# Fitting a minibinder to a GCN5 acetyltransferase

A tryptophan stands out on one strand of this target, a GCN5 N-acetyltransferase from Pseudomonadota. Around its broad ring lie acidic side chains, several loops and an alanine-rich stretch of helix. The starting design is a 94-residue minibinder that meets this surface mostly with its strands.

Target sequence, possibly one domain of the protein: MELKFRETREADIEQLFAVRGRTRENPIPKERLAVMGITPKSTAAAMKAGAICSWVSVHEHQVVGFCSGDLSSGEVLVLAVLPEYEGRGVGRQLLSHVVQDLRTRGQHTRLWLAASPDPRIRAHGFYRTHGWNPTGEWDANGDEILVLGLPQPTAA

Starting binder: MYLVIDGYLVRPMVFKRNGEVVKAYVKIVNIEDPSKAYVFRKRINSDEAEIIHGKEKLRKAIGLFRELLDVLIYSGDEEKIKELVRKIIEELER

Computed backbone of the complex, before any changes:
């Protein structure tokens, strides 16, 4: 299986919305995103203006996963991978690209995200395994706030 | 929670510890020009709002952001939130 990772292009944007609606956990339909002001048009504008960063994973010309971050706040906004592509390192690699962009282009030293507190879902263990730590804080939706600090030098 | 007011996407966020609100953020971004983006934070025991993003001249708007963040932290009054957001947007558009 040949997977390619690259920055999101405007032509990918419709597929991002398709992927977001087809995840195993926490799917969000395009219509609900539109009520929130999140549309293909506003997404394209945000990427062009440098307000968000976004990366895709592509297999056979199809977007199979993506991750986006908010360059203004240091938040990882979404990490979504199609169920058929889970367990192959796609999420890890997408997240690492966005984290790098938030640290460099966004100049953030502390990154954050809100994730389900349910220990039975994949996301719960996934972020913790990749260095994200609970803060003891929660958002209004009951999601847990996790943080990632600056990378620490590894002891030799 | 997202609000769309006067062409801006507004994301007020509250953070809780032990069931109590301990800090709030507000993000305001222009939908047609997302380079116009502003992020402010206030903690429950702080007298000052912190600018997380938004380098431009916000001095006249800082007091409105502080007031908005106080409403988010201490009351959550939705109508007052919307009123303050409209005033902030008017100031940003001057």

All structures and binding outcomes here are computed predictions, not measurements.

At the start, the target's tryptophan, Trp112, lies against binder Met13 and Phe15. Salt bridges join binder Arg11 to target Glu75, binder Lys27 to target Asp70, and binder Arg17 and Lys23 to target Glu137. Each mutant is made from the best design so far, the incumbent, and compared with it. A change is carried forward only if it improves the prediction.

## The loops facing the target's helices

How does the binder mutant Tyr2Met compare with the starting design?

Result: It is predicted to bind more weakly. From its loop, binder Tyr2 rests against target Met36, which the replacement methionine only grazes. A flat ring probably offers that helical residue a better surface than a thin, flexible chain does.

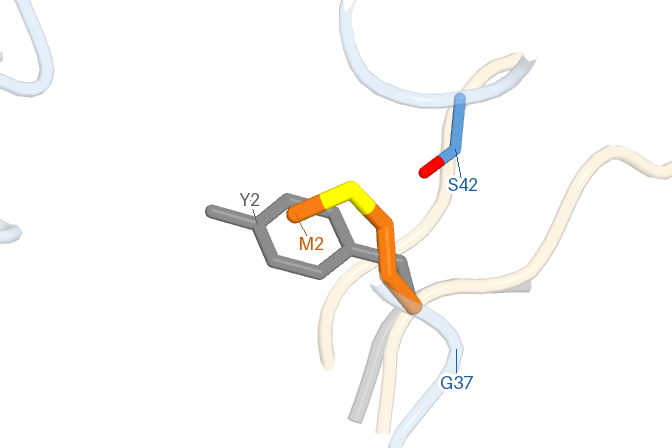
Tyr2Met near target Gly37 and Ser42, with the old binder laid onto the new pose, the old side chain in gray, the new in orange and target residues in blue. Dashes in these pictures mark polar contacts in a single prediction; only those that persist from model to model count as bonds in the text.

Is Pro34Phe likely to help or hurt the interaction?

Result: It is predicted to hurt. Binder Pro34, also in a loop, nestles against target Ala45, Ala46 and Ala49. Phenylalanine keeps these neighbors and reaches target Ala51, while binder Lys27 gains a hydrogen bond to target Ser72. The added contacts do not explain the loss; perhaps the loop depends on proline's rigidity.

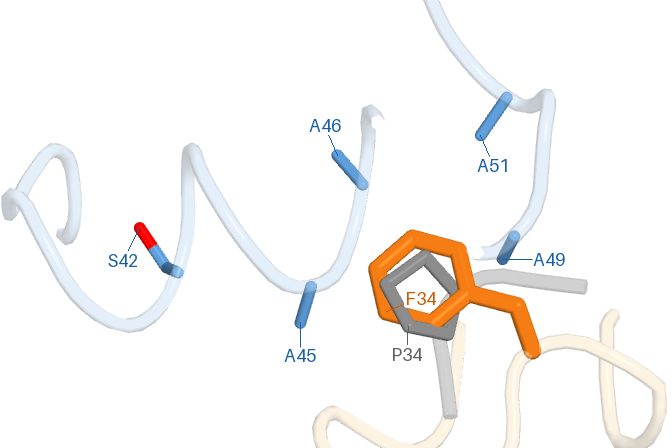
Pro34Phe beside target Ser42, Ala45, Ala46, Ala49 and Ala51.

## Across the binder's strands

Is Arg11Asn beneficial, detrimental or neutral?

Result: Detrimental, by prediction. Arg11, on the binder's second strand, forms a salt bridge with target Glu75. Asparagine makes no lasting contact with the target, presumably because it has neither the reach nor the positive charge.

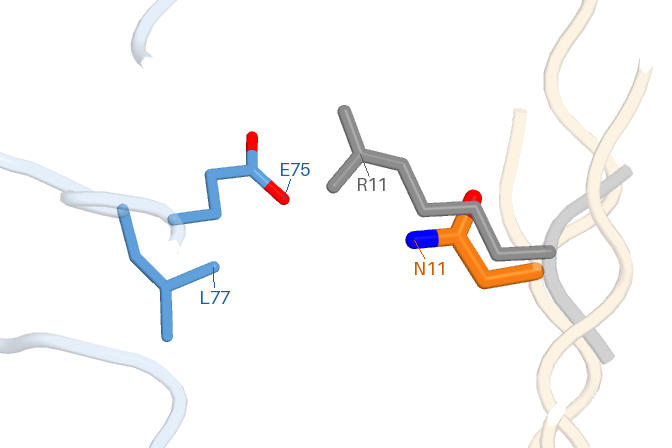
Arg11Asn with target Glu75 and Leu77.

Suppose Phe40Tyr is introduced. What happens to binding?

Result: It is predicted to improve, and this mutant becomes the incumbent. The change adds a hydroxyl to a ring on the binder's fourth strand. Neither ring touches the target consistently, so direct contacts cannot account for the gain.

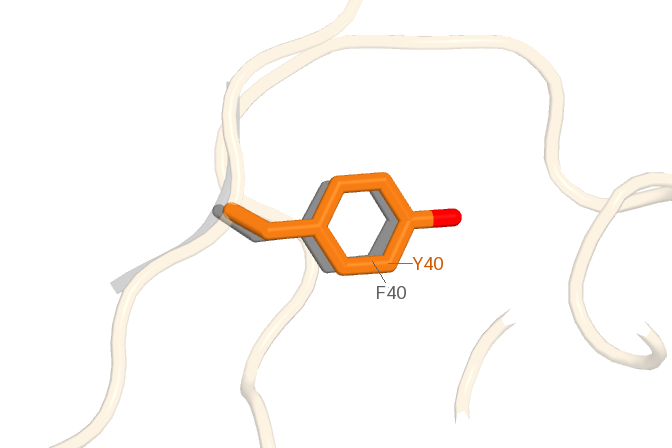
Phe40Tyr, with no target residue close enough to draw.

## Beside the target loop from Thr135 to Ala140

How does Val14Leu bind compared with the incumbent?

Result: Modelled binding is weaker. Val14, on the binder's second strand, sits against target Ala140, whereas the larger leucine only brushes target Asp139 and Ala140. Valine branches at its beta carbon, next to the backbone, a shape that suits strands and may matter here.

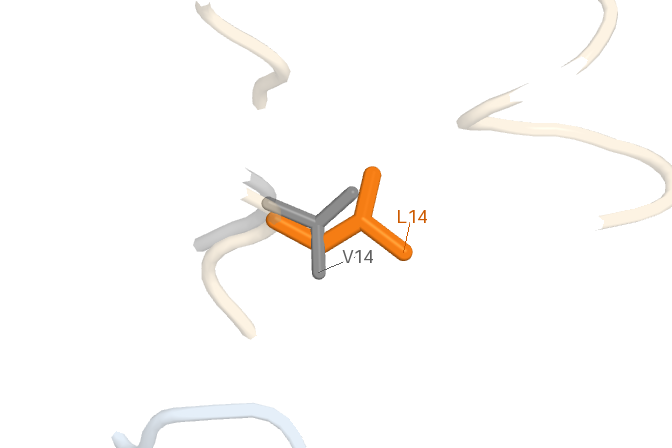
Val14Leu, with the old binder laid onto the new pose and no target residue near enough to show.

Would Val14Lys help or hurt?

Result: It is expected to hurt. Lysine preserves valine's contact with target Ala140, so lost packing is no general explanation for this position. Both lysine and leucine are longer than valine and lack its beta branch, which points tentatively to shape.

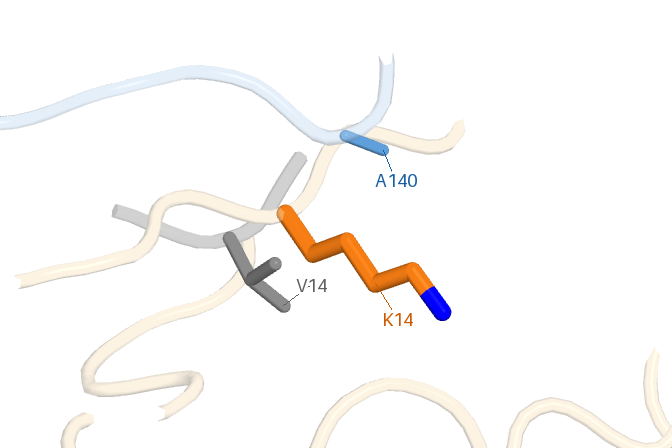
Val14Lys next to target Ala140.

Which label fits Lys23Gln: beneficial, detrimental or neutral?

Result: Neutral in the prediction, so lysine stays. On the binder's third strand, its salt bridge to target Glu137 becomes a hydrogen bond from glutamine. Elsewhere, binder Val22 settles against Glu137 and binder Val39 against target Ser72, while binder Arg41 nears the like-charged target Arg110. A hydrogen bond may be enough here, or these shifts may cancel out.

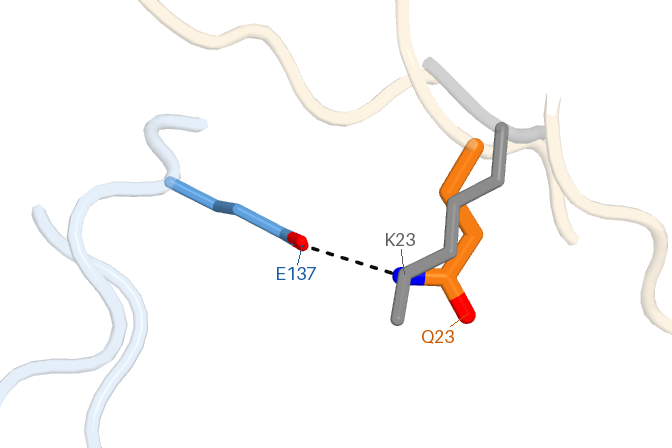
Lys23Gln with target Glu137.

## The second, third and fourth strands

What happens to binding if the binder carries Leu9Gln?

Result: It is predicted to improve, and the change joins Tyr40 in the incumbent. Leu9, on the binder's second strand, only skims target Met36 and Gly37. Glutamine's amide donates a hydrogen bond to the backbone of Met36, something leucine's side chain cannot do and a plausible source of the gain. Binder Val22 also comes to rest on target Glu137, and binder Tyr25 on target Trp112.

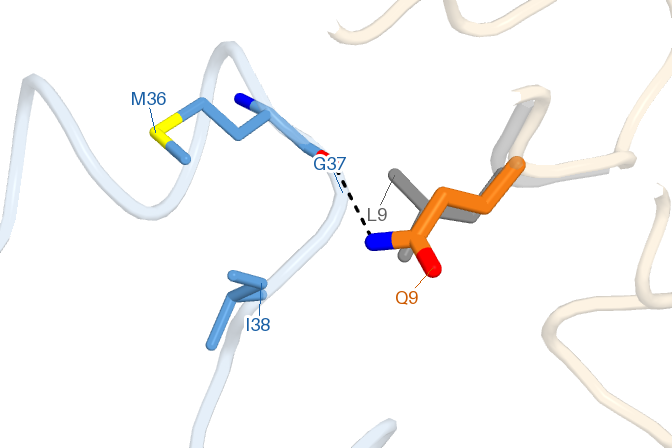
Leu9Gln beside target Met36, Gly37 and Ile38.

How does Tyr40Arg compare with the incumbent?

Result: It is predicted to bind more tightly and takes over, keeping Gln9. Like tyrosine, arginine at this fourth-strand position has no stable contact with the target, and binder Val22 loses its packing against target Glu137. The contacts leave the gain unexplained. Both substitutions here increase polarity, so an indirect benefit from that is possible.

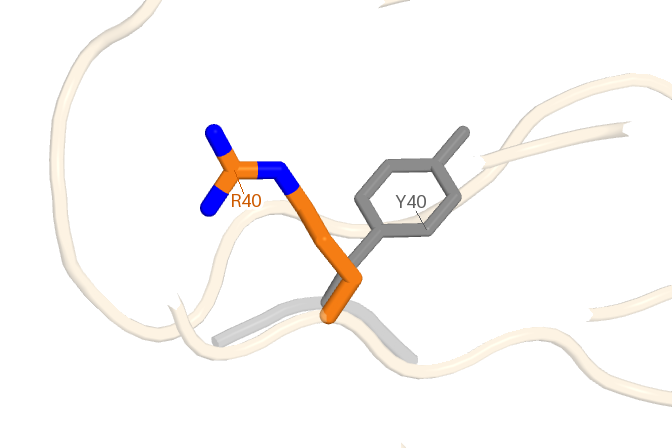
Tyr40Arg, with no target residue within drawing range.

Does Ile28Leu help or hurt the interaction?

Result: Neither, according to the prediction, and isoleucine remains. Neither side chain engages the target steadily from this spot on the binder's third strand, and swapping one hydrophobic isomer for another probably disturbs little.

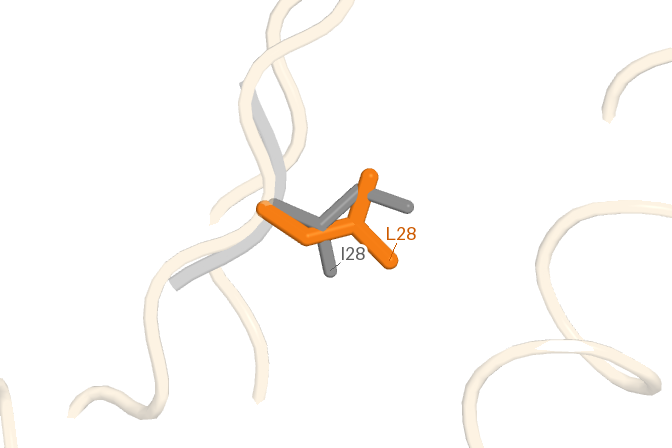
Ile28Leu, with no target residue close enough to appear.

Would Lys16Arg count as beneficial, detrimental or neutral?

Result: The computed effect is neutral, so the incumbent stands. Binder Lys16, on the second strand, makes a backbone-to-backbone hydrogen bond with target Trp138, and arginine does the same. That bond uses no side-chain atoms and the charge is conserved, which likely explains the tolerance.

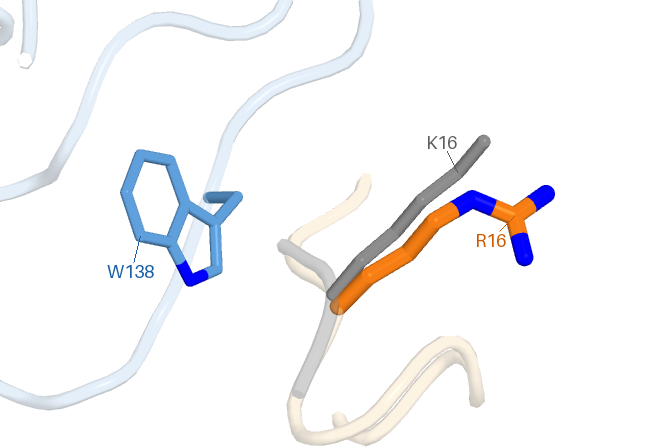
Lys16Arg alongside target Trp138.

Suppose the change is Arg11Glu. How does binding respond?

Result: It is predicted to weaken greatly. The second strand's salt bridge to target Glu75 disappears, and glutamate finds no steady partner. Asparagine also loses that bridge, but glutamate brings a negative charge toward an acidic patch, so repulsion may explain the larger setback.

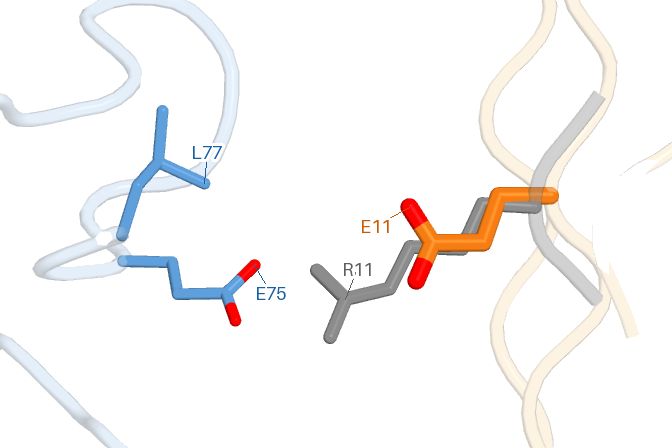
Arg11Glu with target Glu75 and Leu77.

## Around the edges of the interface

How does the Ile52Thr mutant bind relative to the incumbent?

Result: More weakly, as modelled. Ile52, on the binder's fifth strand, lightly touches target Ser72 and Ser73; threonine grazes only Ser72. The decline comes despite a new hydrogen bond from binder Lys27 to Ser72 and a salt bridge from binder Arg43 to target Glu137. The contacts give no clear cause, though isoleucine's hydrophobic bulk may support the local structure.

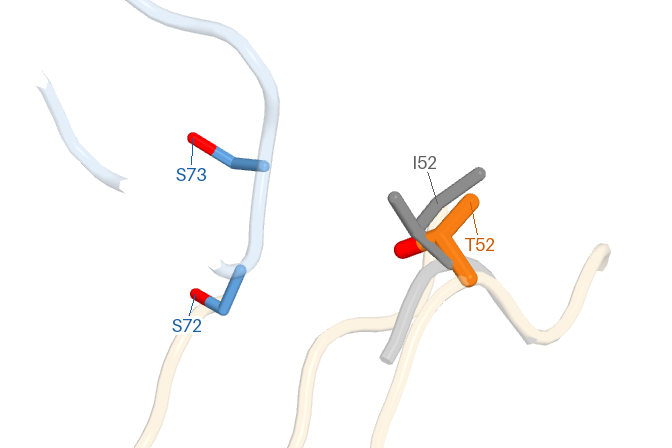
Ile52Thr near target Ser72 and Ser73.

Is Tyr2Arg likely to help or hurt?

Result: The prediction is that it hurts. Arginine in this binder loop still lies against target Met36, as tyrosine does, so contact alone seems insufficient. With methionine also falling short, the position appears to prefer something particular to tyrosine, perhaps its aromatic ring.

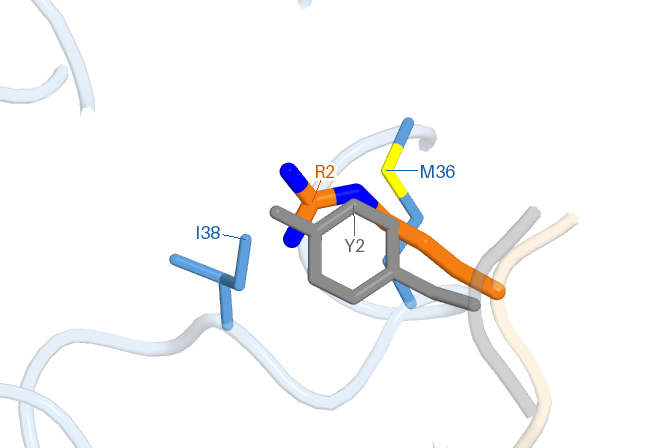
Tyr2Arg with target Met36 and Ile38.

Is Val14Thr best called beneficial, detrimental or neutral?

Result: It is predicted to be neutral, and valine is kept. In this incumbent, binder Val14 only brushes target Trp138, Asp139 and Ala140, and threonine does likewise. Threonine is polar but shares valine's size and beta branch, supporting the idea that this strand position cares about shape.

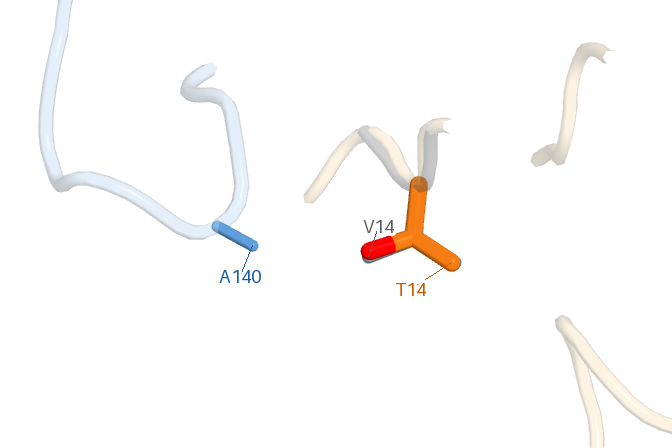
Val14Thr next to target Ala140.

## Against the tryptophan

What happens to binding with Tyr25Phe?

Result: Little change is predicted, and tyrosine stays. From the binder's third strand, either ring presses against target Ser73 and Trp112. The ring seems to supply the contact, with little help from the hydroxyl.

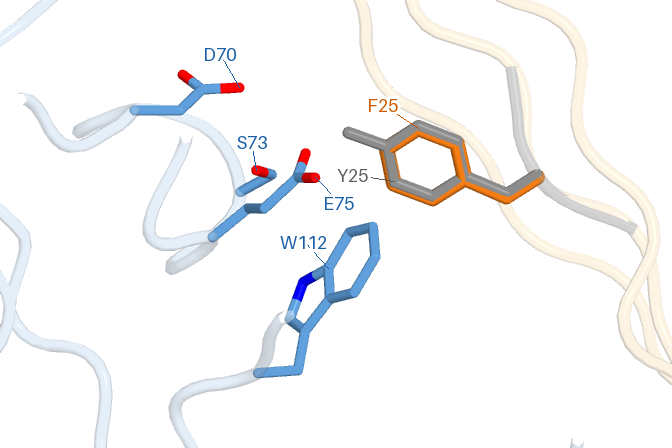
Tyr25Phe among target Asp70, Ser73, Glu75 and Trp112.

## The whole interface

The best design carries Leu9Gln and Phe40Arg, the latter reached by way of tyrosine. Its predicted binding is far better than the starting design's, and its interface is modelled with confidence.

Final binder: MYLVIDGYQVRPMVFKRNGEVVKAYVKIVNIEDPSKAYVRRKRINSDEAEIIHGKEKLRKAIGLFRELLDVLIYSGDEEKIKELVRKIIEELER

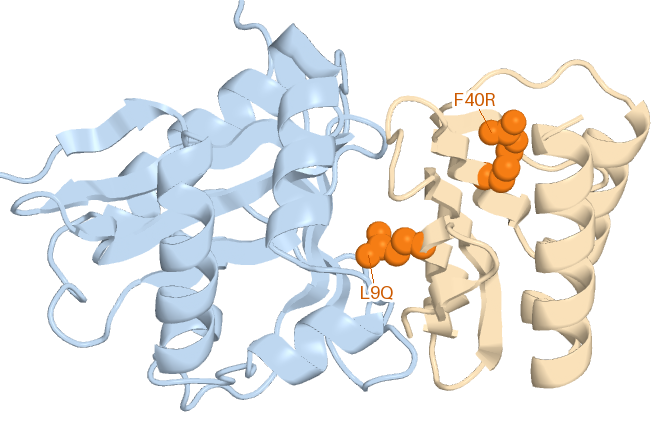
The final complex, with the target in pale blue, the binder in pale orange and the changed side chains, Gln9 and Arg40, as orange spheres.

The predictions favor a binder that covers the target's tryptophan with hydrophobic side chains and meets its acids with positive ones. Binder Met13, Phe15 and Tyr25 lie against target Trp112, with phenylalanine serving about as well at 25. The clearest requirement is a long, positive side chain at binder position 11, where arginine pairs with target Glu75. Binder Lys27 pairs with target Asp70, and binder Arg17 and Lys23 with target Glu137, although glutamine is tolerated at 23. Binder positions 13, 15, 17 and 27 go unvaried, so their importance is inferred from contacts alone.

Near target Met36, the predictions favor tyrosine at binder position 2 and glutamine at 9, where it donates a hydrogen bond to the target's backbone. Elsewhere on the binder, they prefer proline at 34, a small beta-branched residue at 14, isoleucine over threonine at 52 and, for unclear reasons, arginine at 40. Either lysine or arginine at 16 preserves the backbone bond to target Trp138.

They argue against giving up the tyrosine at 2, putting a bulky ring at 34, lengthening the side chain at 14 and, above all, placing a negative charge opposite target Glu75.